The starting design is a nanobody of 121 residues, modelled against the ribonuclease P protein component of an unclassified Parcubacteria group bacterium.

Target: MLPKPHRLNRSKDISHVFQKGRSFFTKILGFKVVKNHLGVSRFGIITSIKVEKRATKRNKIKRRIREIIRLKLPDIKEGYDFLIIALPPIVDKNYQEISETIHQILQKLKLLNK

Starting design: QVQLQESGGGLVQAGGSLRLSCTYSGQYSSHAEVGWFRQAPGKERETVATILVAVGITQYADAVKGRFTISRDNAKDTVYLEMNSLKPEDTAVYYCASIGAFSPGGDFDNWGQGTQVTVSS

Co-folded model of the target and the binder:
Amino acid sequence: MLPKPHRLNRSKDISHVFQKGRSFFTKILGFKVVKNHLGVSRFGIITSIKVEKRATKRNKIKRRIREIIRLKLPDIKEGYDFLIIALPPIVDKNYQEISETIHQILQKLKLLNK
Amino acid sequence: QVQLQESGGGLVQAGGSLRLSCTYSGQYSSHAEVGWFRQAPGKERETVATILVAVGITQYADAVKGRFTISRDNAKDTVYLEMNSLKPEDTAVYYCASIGAFSPGGDFDNWGQGTQVTVSS
Repeated sequence: MLPKPHRLNRSKDISHVFQKGRSFFTKILGFKVVKNHLGVSRFGIITSIKVEKRATKRNKIKRRIREIIRLKLPDIKEGYDFLIIALPPIVDKNYQEISETIHQILQKLKLLNK
Repeated sequence: QVQLQESGGGLVQAGGSLRLSCTYSGQYSSHAEVGWFRQAPGKERETVATILVAVGITQYADAVKGRFTISRDNAKDTVYLEMNSLKPEDTAVYYCASIGAFSPGGDFDNWGQGTQVTVSS
């Protein structure tokens, strides 16, 4: 569970990230990211029925991604709004594979602390 | 290695409709997001609409909301722009472009040649 200050859940804020965010995609998930000027980073996680038809399985994917982000929070730069978009191949991936993919995306976007 | 080809442009009267097509080569992972862009004479190129190919999530410029619809047919490797209630200010060259998976910087870096849309009053 992400701490409350790190949650991106207002529809206006989510739309802003979709419209203005920089993107990086892999086979299993993608990021959209924009600077927010709030001093903290916030994360929204997007799944769809195209990824998984069953809501319980979609919620499991979301929970796993949230836990990975929670554990990486100290290493992630503050001041950004993130959308993390699950893609269909993620259903076949384990925790470590998803965690490594998230780390690689953060590195490519230069959003990890040095 | 990645190519995009637009079609469906033309001349149409104000209030009319056109459907643009963008056919792209490669798997969806080579084209993670596809967009339609337009450039009118003397103006900067602007985003019209985008779609995330694998999941179908769309975004629209305010000027076209409610009039234009972006969609995809992944079986045909094609993205469409349905343009309804066309106005003379929609006159422009329309470009299809994509972001590939693993593309650094997240920019649209694959562009088609463009197709002219002219809306007469």

Residues are numbered sequentially along each chain, without an antibody numbering scheme. Every structure here, and every gain, loss or tie in binding, is a computed estimate rather than a measurement.

The binder sits across a set of target strands and their neighbouring loops. In CDR1, A32 rests on the target's F25 and E33 forms a salt bridge with the target's K32. In CDR2, L52 lies against the target's F25 and I85, A54 meets its P88, and I57 and Q59 cover its helical F18. In CDR3, F102 makes a backbone hydrogen bond with the target's F25 and leans on its T26 and K27. The framework's R72 lies near a like charge, the target's K50.

Would a variant carrying L52K and G106I outcompete the starting design for the target?

Prediction: No, plausibly it would lose by a wide margin. The model cannot place this variant reliably. The binder's L52 lies on the target's F25 and I85, where a lysine would bring charge into a hydrophobic patch, while G106 in CDR3 only grazes the target's S23. The lysine is the likelier culprit, though this trial cannot separate the substitutions.

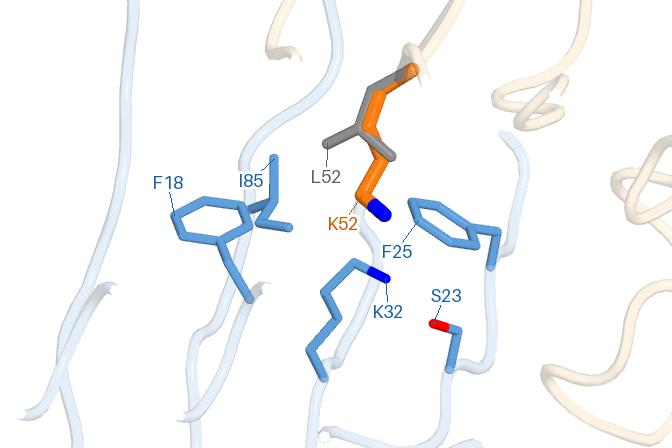
L52K laid onto the earlier pose near the target's F25 and I85, with the old side chain gray, the new one orange and target residues blue. These views use one predicted model apiece and draw its polar contacts as dashes; only those that persist from model to model count as bonds in the text.

Does V55D improve binding to the target?

Prediction: No, it makes binding much worse. The binder's V55, in CDR2, sits loosely among the target's S48, K50, V51 and I85 through P88. With aspartate, no dependable pose emerges. Despite the nearby lysine, these surroundings are largely nonpolar and probably repay too little of the cost of stripping water from a carboxylate.

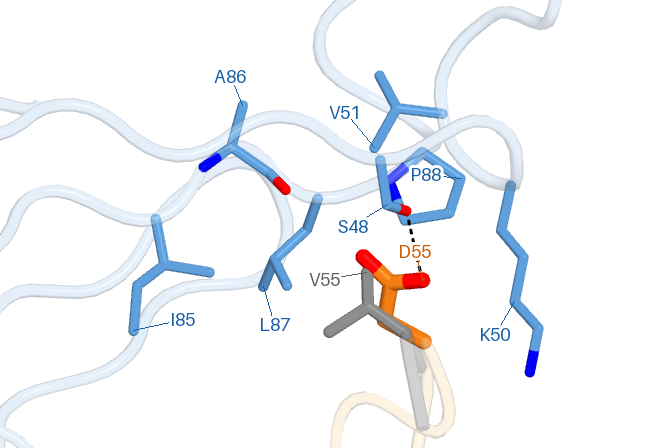
V55D beside the target's S48, K50, V51, L87 and P88.

What does V34I do to binding?

Prediction: Decline. Neither valine nor isoleucine at this CDR1 position keeps steady contact with the target, so the contacts offer no explanation. The extra bulk might disturb the nanobody's own packing next to E33.

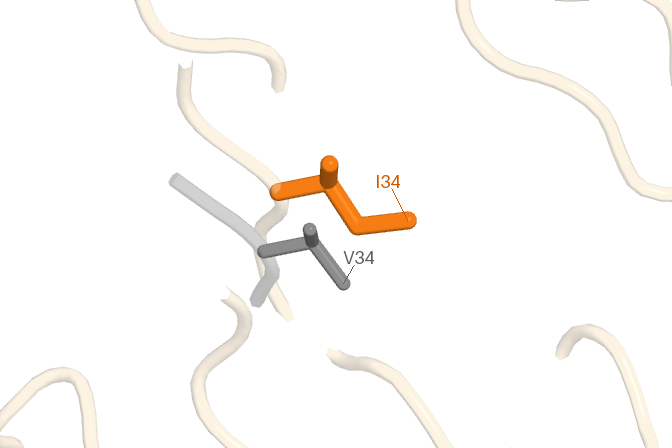
V34I, with no target residue close enough to be drawn.

With V55I, does the binder become less sticky toward the target?

Prediction: No, it stays about equally sticky. Where valine only brushes the target, isoleucine settles against its S48, K50 and P88. The site seems to accept a slightly larger hydrophobic group, but closer contact brings no clear gain, and V55 stays.

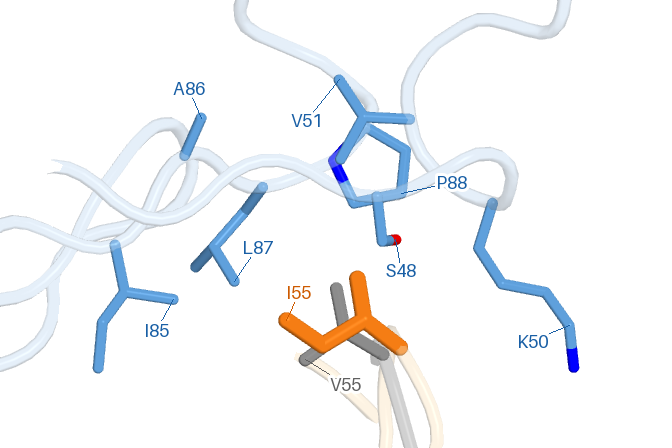
V55I among the target's S48, K50, L87 and P88.

Does G106I on its own leave the target bound more firmly?

Prediction: No, about as firmly. The binder's glycine skims the target's S23, whereas isoleucine reaches R22, and the binder's P104 comes to rest on the target's F24. The substitution is not kept, but its harmlessness here points to L52K as the trouble in the first trial.

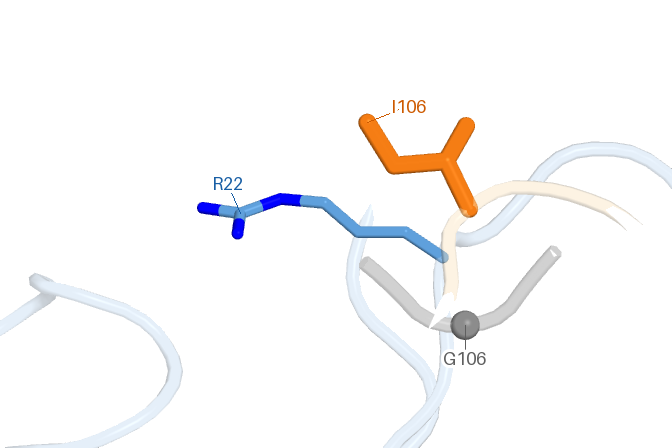
G106I near the target's R22, with the old binder laid onto the new pose.

Would F102W together with S103D beat the best design so far?

Prediction: No, plausibly it would lose badly. No trustworthy pose is found. The binder's F102 combines a backbone hydrogen bond to the target's F25 with side-chain contact on T26 and K27, and S103 just reaches the target's F24. A larger ring could disturb that fit, or a new charge could be unwelcome beside F24, and the trial cannot tell which.

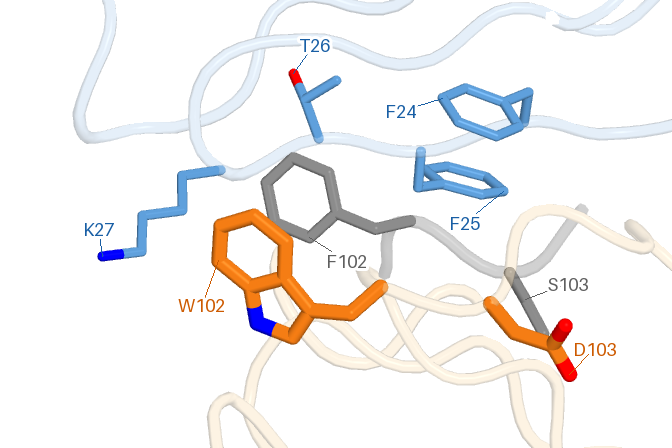
F102W and S103D laid onto the earlier pose beside the target's F24, F25, T26 and K27.

Do G105N and G106L together improve binding?

Prediction: No, the pair is roughly neutral. The original CDR3 glycines hardly engage the target. Now N105 makes a backbone hydrogen bond with the target's S23, L106 lies against its R22, and the binder's P104 again meets F24. These gains may be offset by the loop's loss of flexible glycines, and neither substitution is kept.

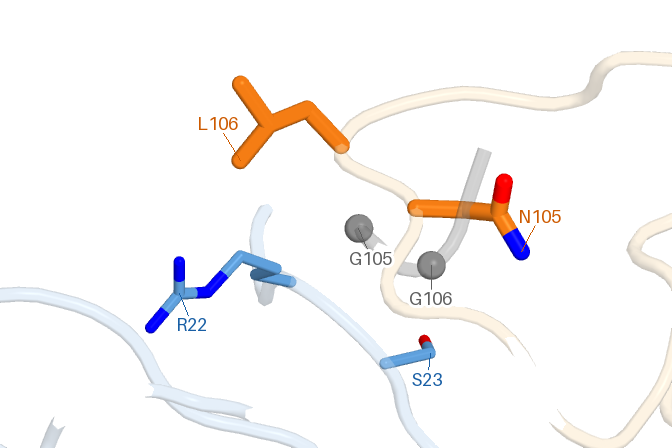
G105N and G106L beside the target's R22 and S23.

How would you sum up the effect of A54V on binding?

Prediction: Decline, and a steep one. The binder's alanine sits against the target's P88, and with valine the complex has no reliable arrangement. Valine branches right next to the backbone, which may be awkward at this point in CDR2.

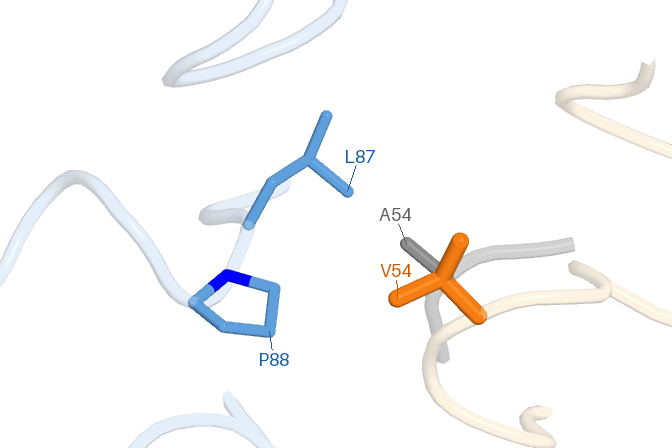
A54V next to the target's L87 and P88.

Does L52I make the binder less sticky toward the target?

Prediction: No, it becomes stickier. Isoleucine touches the same target residues as leucine, F25 and I85, and the binder's V55 now presses on the target's P88. Moving the branch point preserves size and hydrophobicity, and may let CDR2 seat more snugly. L52I is carried forward into the best design so far.

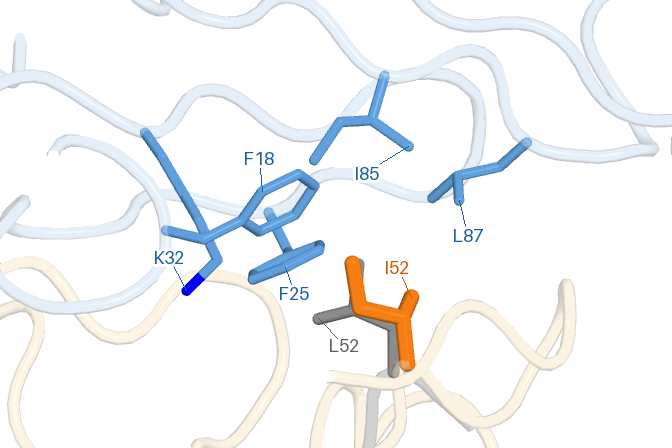
L52I near the target's F25, I85 and L87.

Is the target held more firmly after I52Y?

Prediction: No, far less firmly. The binder's I52 fits against the target's F25 and I85, but the tyrosine variant cannot be placed with confidence. A long ring tipped with a hydroxyl is probably too large or too polar for a spot that suits a compact aliphatic side chain.

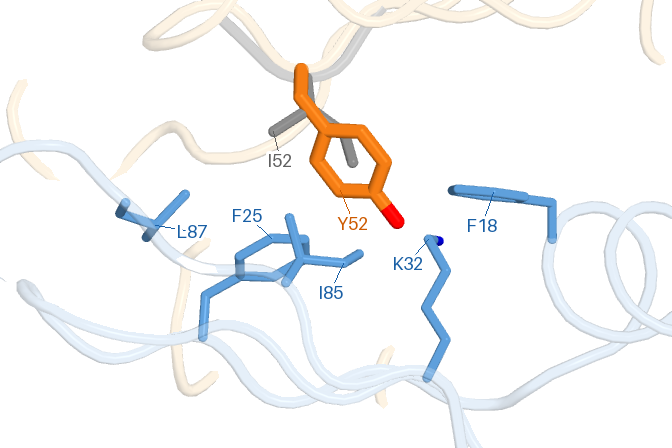
I52Y laid onto the earlier pose near the target's F25, I85 and L87.

Would the G106Q variant win the target from the best design so far?

Prediction: No, plausibly it would lose. The binder's G106 lightly touches the target's R22 and S23, and glutamine only brushes S23, although the binder's P104 gains contact with F24. Unlike the isoleucine and leucine tried earlier, glutamine does not settle on R22, so it may cost flexibility with little in return.

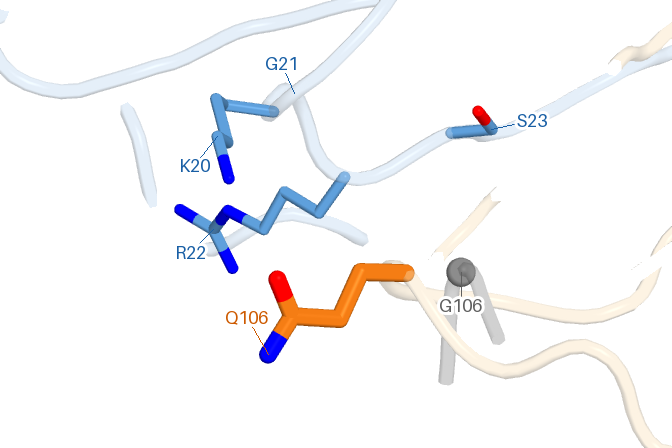
G106Q near the target's K20, G21, R22 and S23.

Does combining V55F with A101I improve binding?

Prediction: No, it makes binding far worse. The model settles on no convincing pose. The binder's V55 now rests on the target's K50 and P88, where phenylalanine may be too bulky. A101, in CDR3, is only just in reach of the target's F25, and a branched side chain could crowd that loop. Either substitution could be responsible.

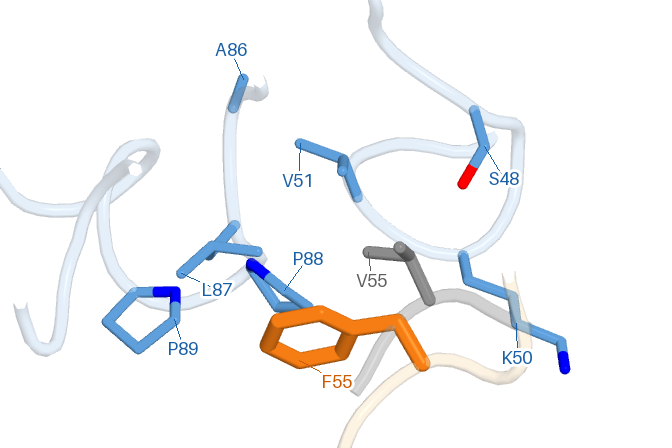
V55F among the target's S48, K50, L87 and P88.

Put briefly, what follows for binding from E33Y?

Prediction: A large decline. Tyrosine lies against the target's S23 and F25 and hydrogen bonds to its K32, but the glutamate's salt bridge is gone. The binder's V55 also loses its hold on the target's K50 and P88. A neutral hydrogen bond seems a poor replacement for the charge pair, and the ring may shift the binder enough to loosen CDR2.

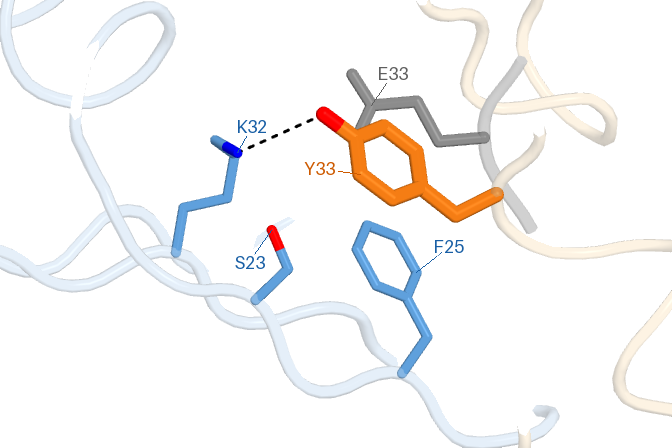
E33Y beside the target's S23, F25 and K32.

With G105S, does the binder lose some of its stickiness?

Prediction: No, it becomes stickier. The binder's glycine grazes the target's R22, and serine makes no lasting target contact at all, so the contacts do not account for the gain. Serine may help hold CDR3 in a useful shape. G105S joins L52I in the best design so far.

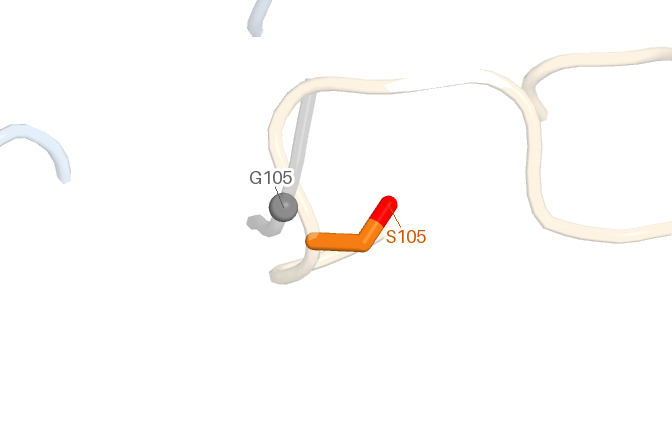
G105S, with no target residue close enough to be drawn.

Do I52L and I99S together leave the target more firmly bound?

Prediction: No, much less firmly. The binder's I52 and its CDR3 residue I99 both lean on the target's F25, and with both replaced no reliable pose remains. Leucine supported a pose in the starting design, so suspicion falls on serine stripping hydrophobic cover from F25, although I99S is not tested alone.

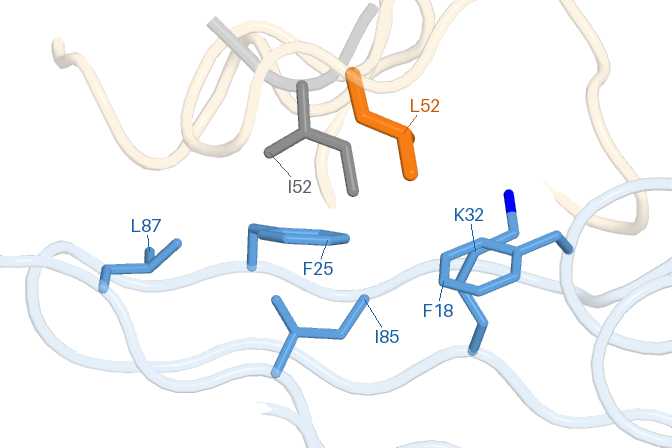
I52L near the target's F25, I85 and L87.

Would the A54Y variant outcompete the best design so far?

Prediction: No, plausibly it would lose. Tyrosine keeps alanine's contact with the target's P88, and the binder's A101 gains contact with F25, but V55 comes away from the target's K50. The smaller valine did more harm on an earlier design, so size alone is not the explanation. Alanine may simply let this loop sit best.

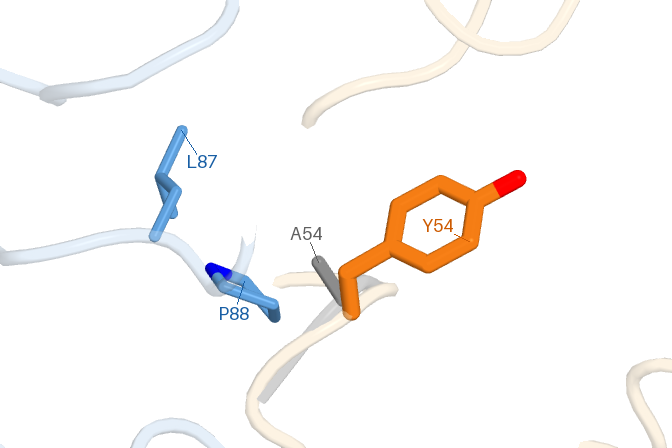
A54Y next to the target's L87 and P88.

Does V55I paired with A101Y improve binding?

Prediction: Yes. The binder's I55 extends valine's contact with the target's K50 and P88 to include S48 and L87. Y101 spreads over the target's F25, T26 and K27, where alanine scarcely reaches F25. These gains seem to outweigh the binder's I52 leaving F25 and A54 leaving P88. V55I alone was neutral on the starting design, which hints at the tyrosine, but neither substitution is isolated in this background. Both are carried forward.

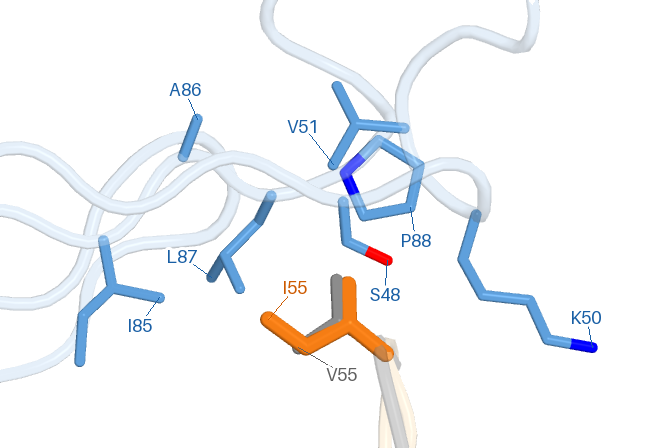
V55I among the target's S48, K50, L87 and P88.

What is the binding consequence of Y101M?

Prediction: Decline. Methionine still touches the target's T26 and K27 but gives up F25, and the binder's E33 loses its contact with F25 too. A flat aromatic ring probably spans this surface better than a flexible chain, so Y101 stays.

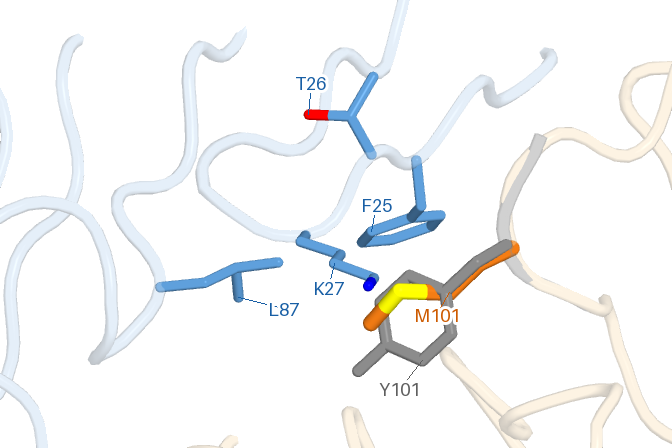
Y101M beside the target's F25, T26 and K27.

Does S29R make the binder any less sticky?

Prediction: No, it is about equally sticky. The binder's S29, in CDR1, only grazes the target's K27, and arginine finds no steady partner. It probably points into solvent, and the substitution is not kept.

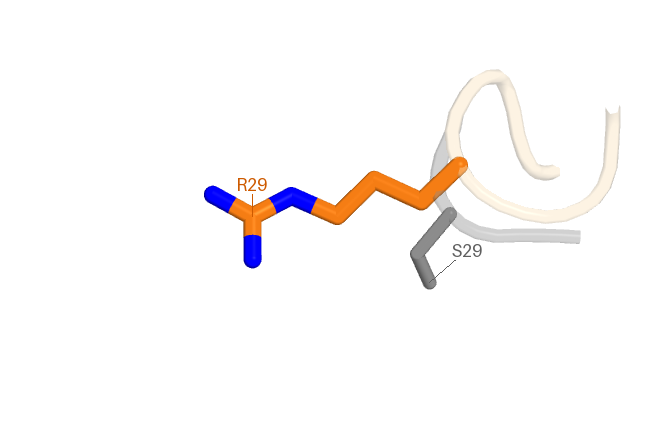
S29R, with no target residue close enough to be drawn.

The best design overall carries L52I, V55I, A101Y and G105S. It is predicted to bind far better than the starting design, with a confidently modelled interface.

Final design: QVQLQESGGGLVQAGGSLRLSCTYSGQYSSHAEVGWFRQAPGKERETVATIIVAIGITQYADAVKGRFTISRDNAKDTVYLEMNSLKPEDTAVYYCASIGYFSPSGDFDNWGQGTQVTVSS

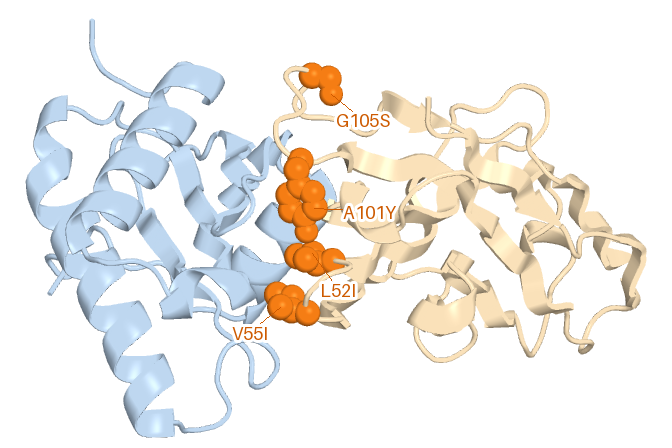
The final complex, with the target pale blue, the binder pale orange and the side chains that differ from the start shown as orange spheres.

The predictions favor a binder built around the target's F25. The binder's A32, E33 and aromatic Y101 surround that ring, while F102 hydrogen bonds to its backbone and lies on the target's F24, T26 and K27. An acidic side chain at binder position 33 is favored for pairing with the target's K32. In CDR2, the models prefer isoleucine at 52 against the target's I85, alanine at 54, and valine or isoleucine at 55 by its K50 and P88. The binder's I57 and Q59 on the target's F18, and backbone hydrogen bonds from Y60 to the target's Q19 and from G106 to its S23, complete the interface, and serine is preferred at binder position 105.

The predictions argue against charge at binder positions 52 and 55, tyrosine at 33 or 52, valine or tyrosine at 54, isoleucine at 34 and glutamine at 106. Phenylalanine at 55, isoleucine at 101 and changes to I99, F102 and S103 deserve caution, though they fared badly only in combinations. Extra contacts around the target's R22 and S23 bring no predicted gain by themselves, so the better prospect is a close hydrophobic fit around F25 and P88 with the salt bridge intact.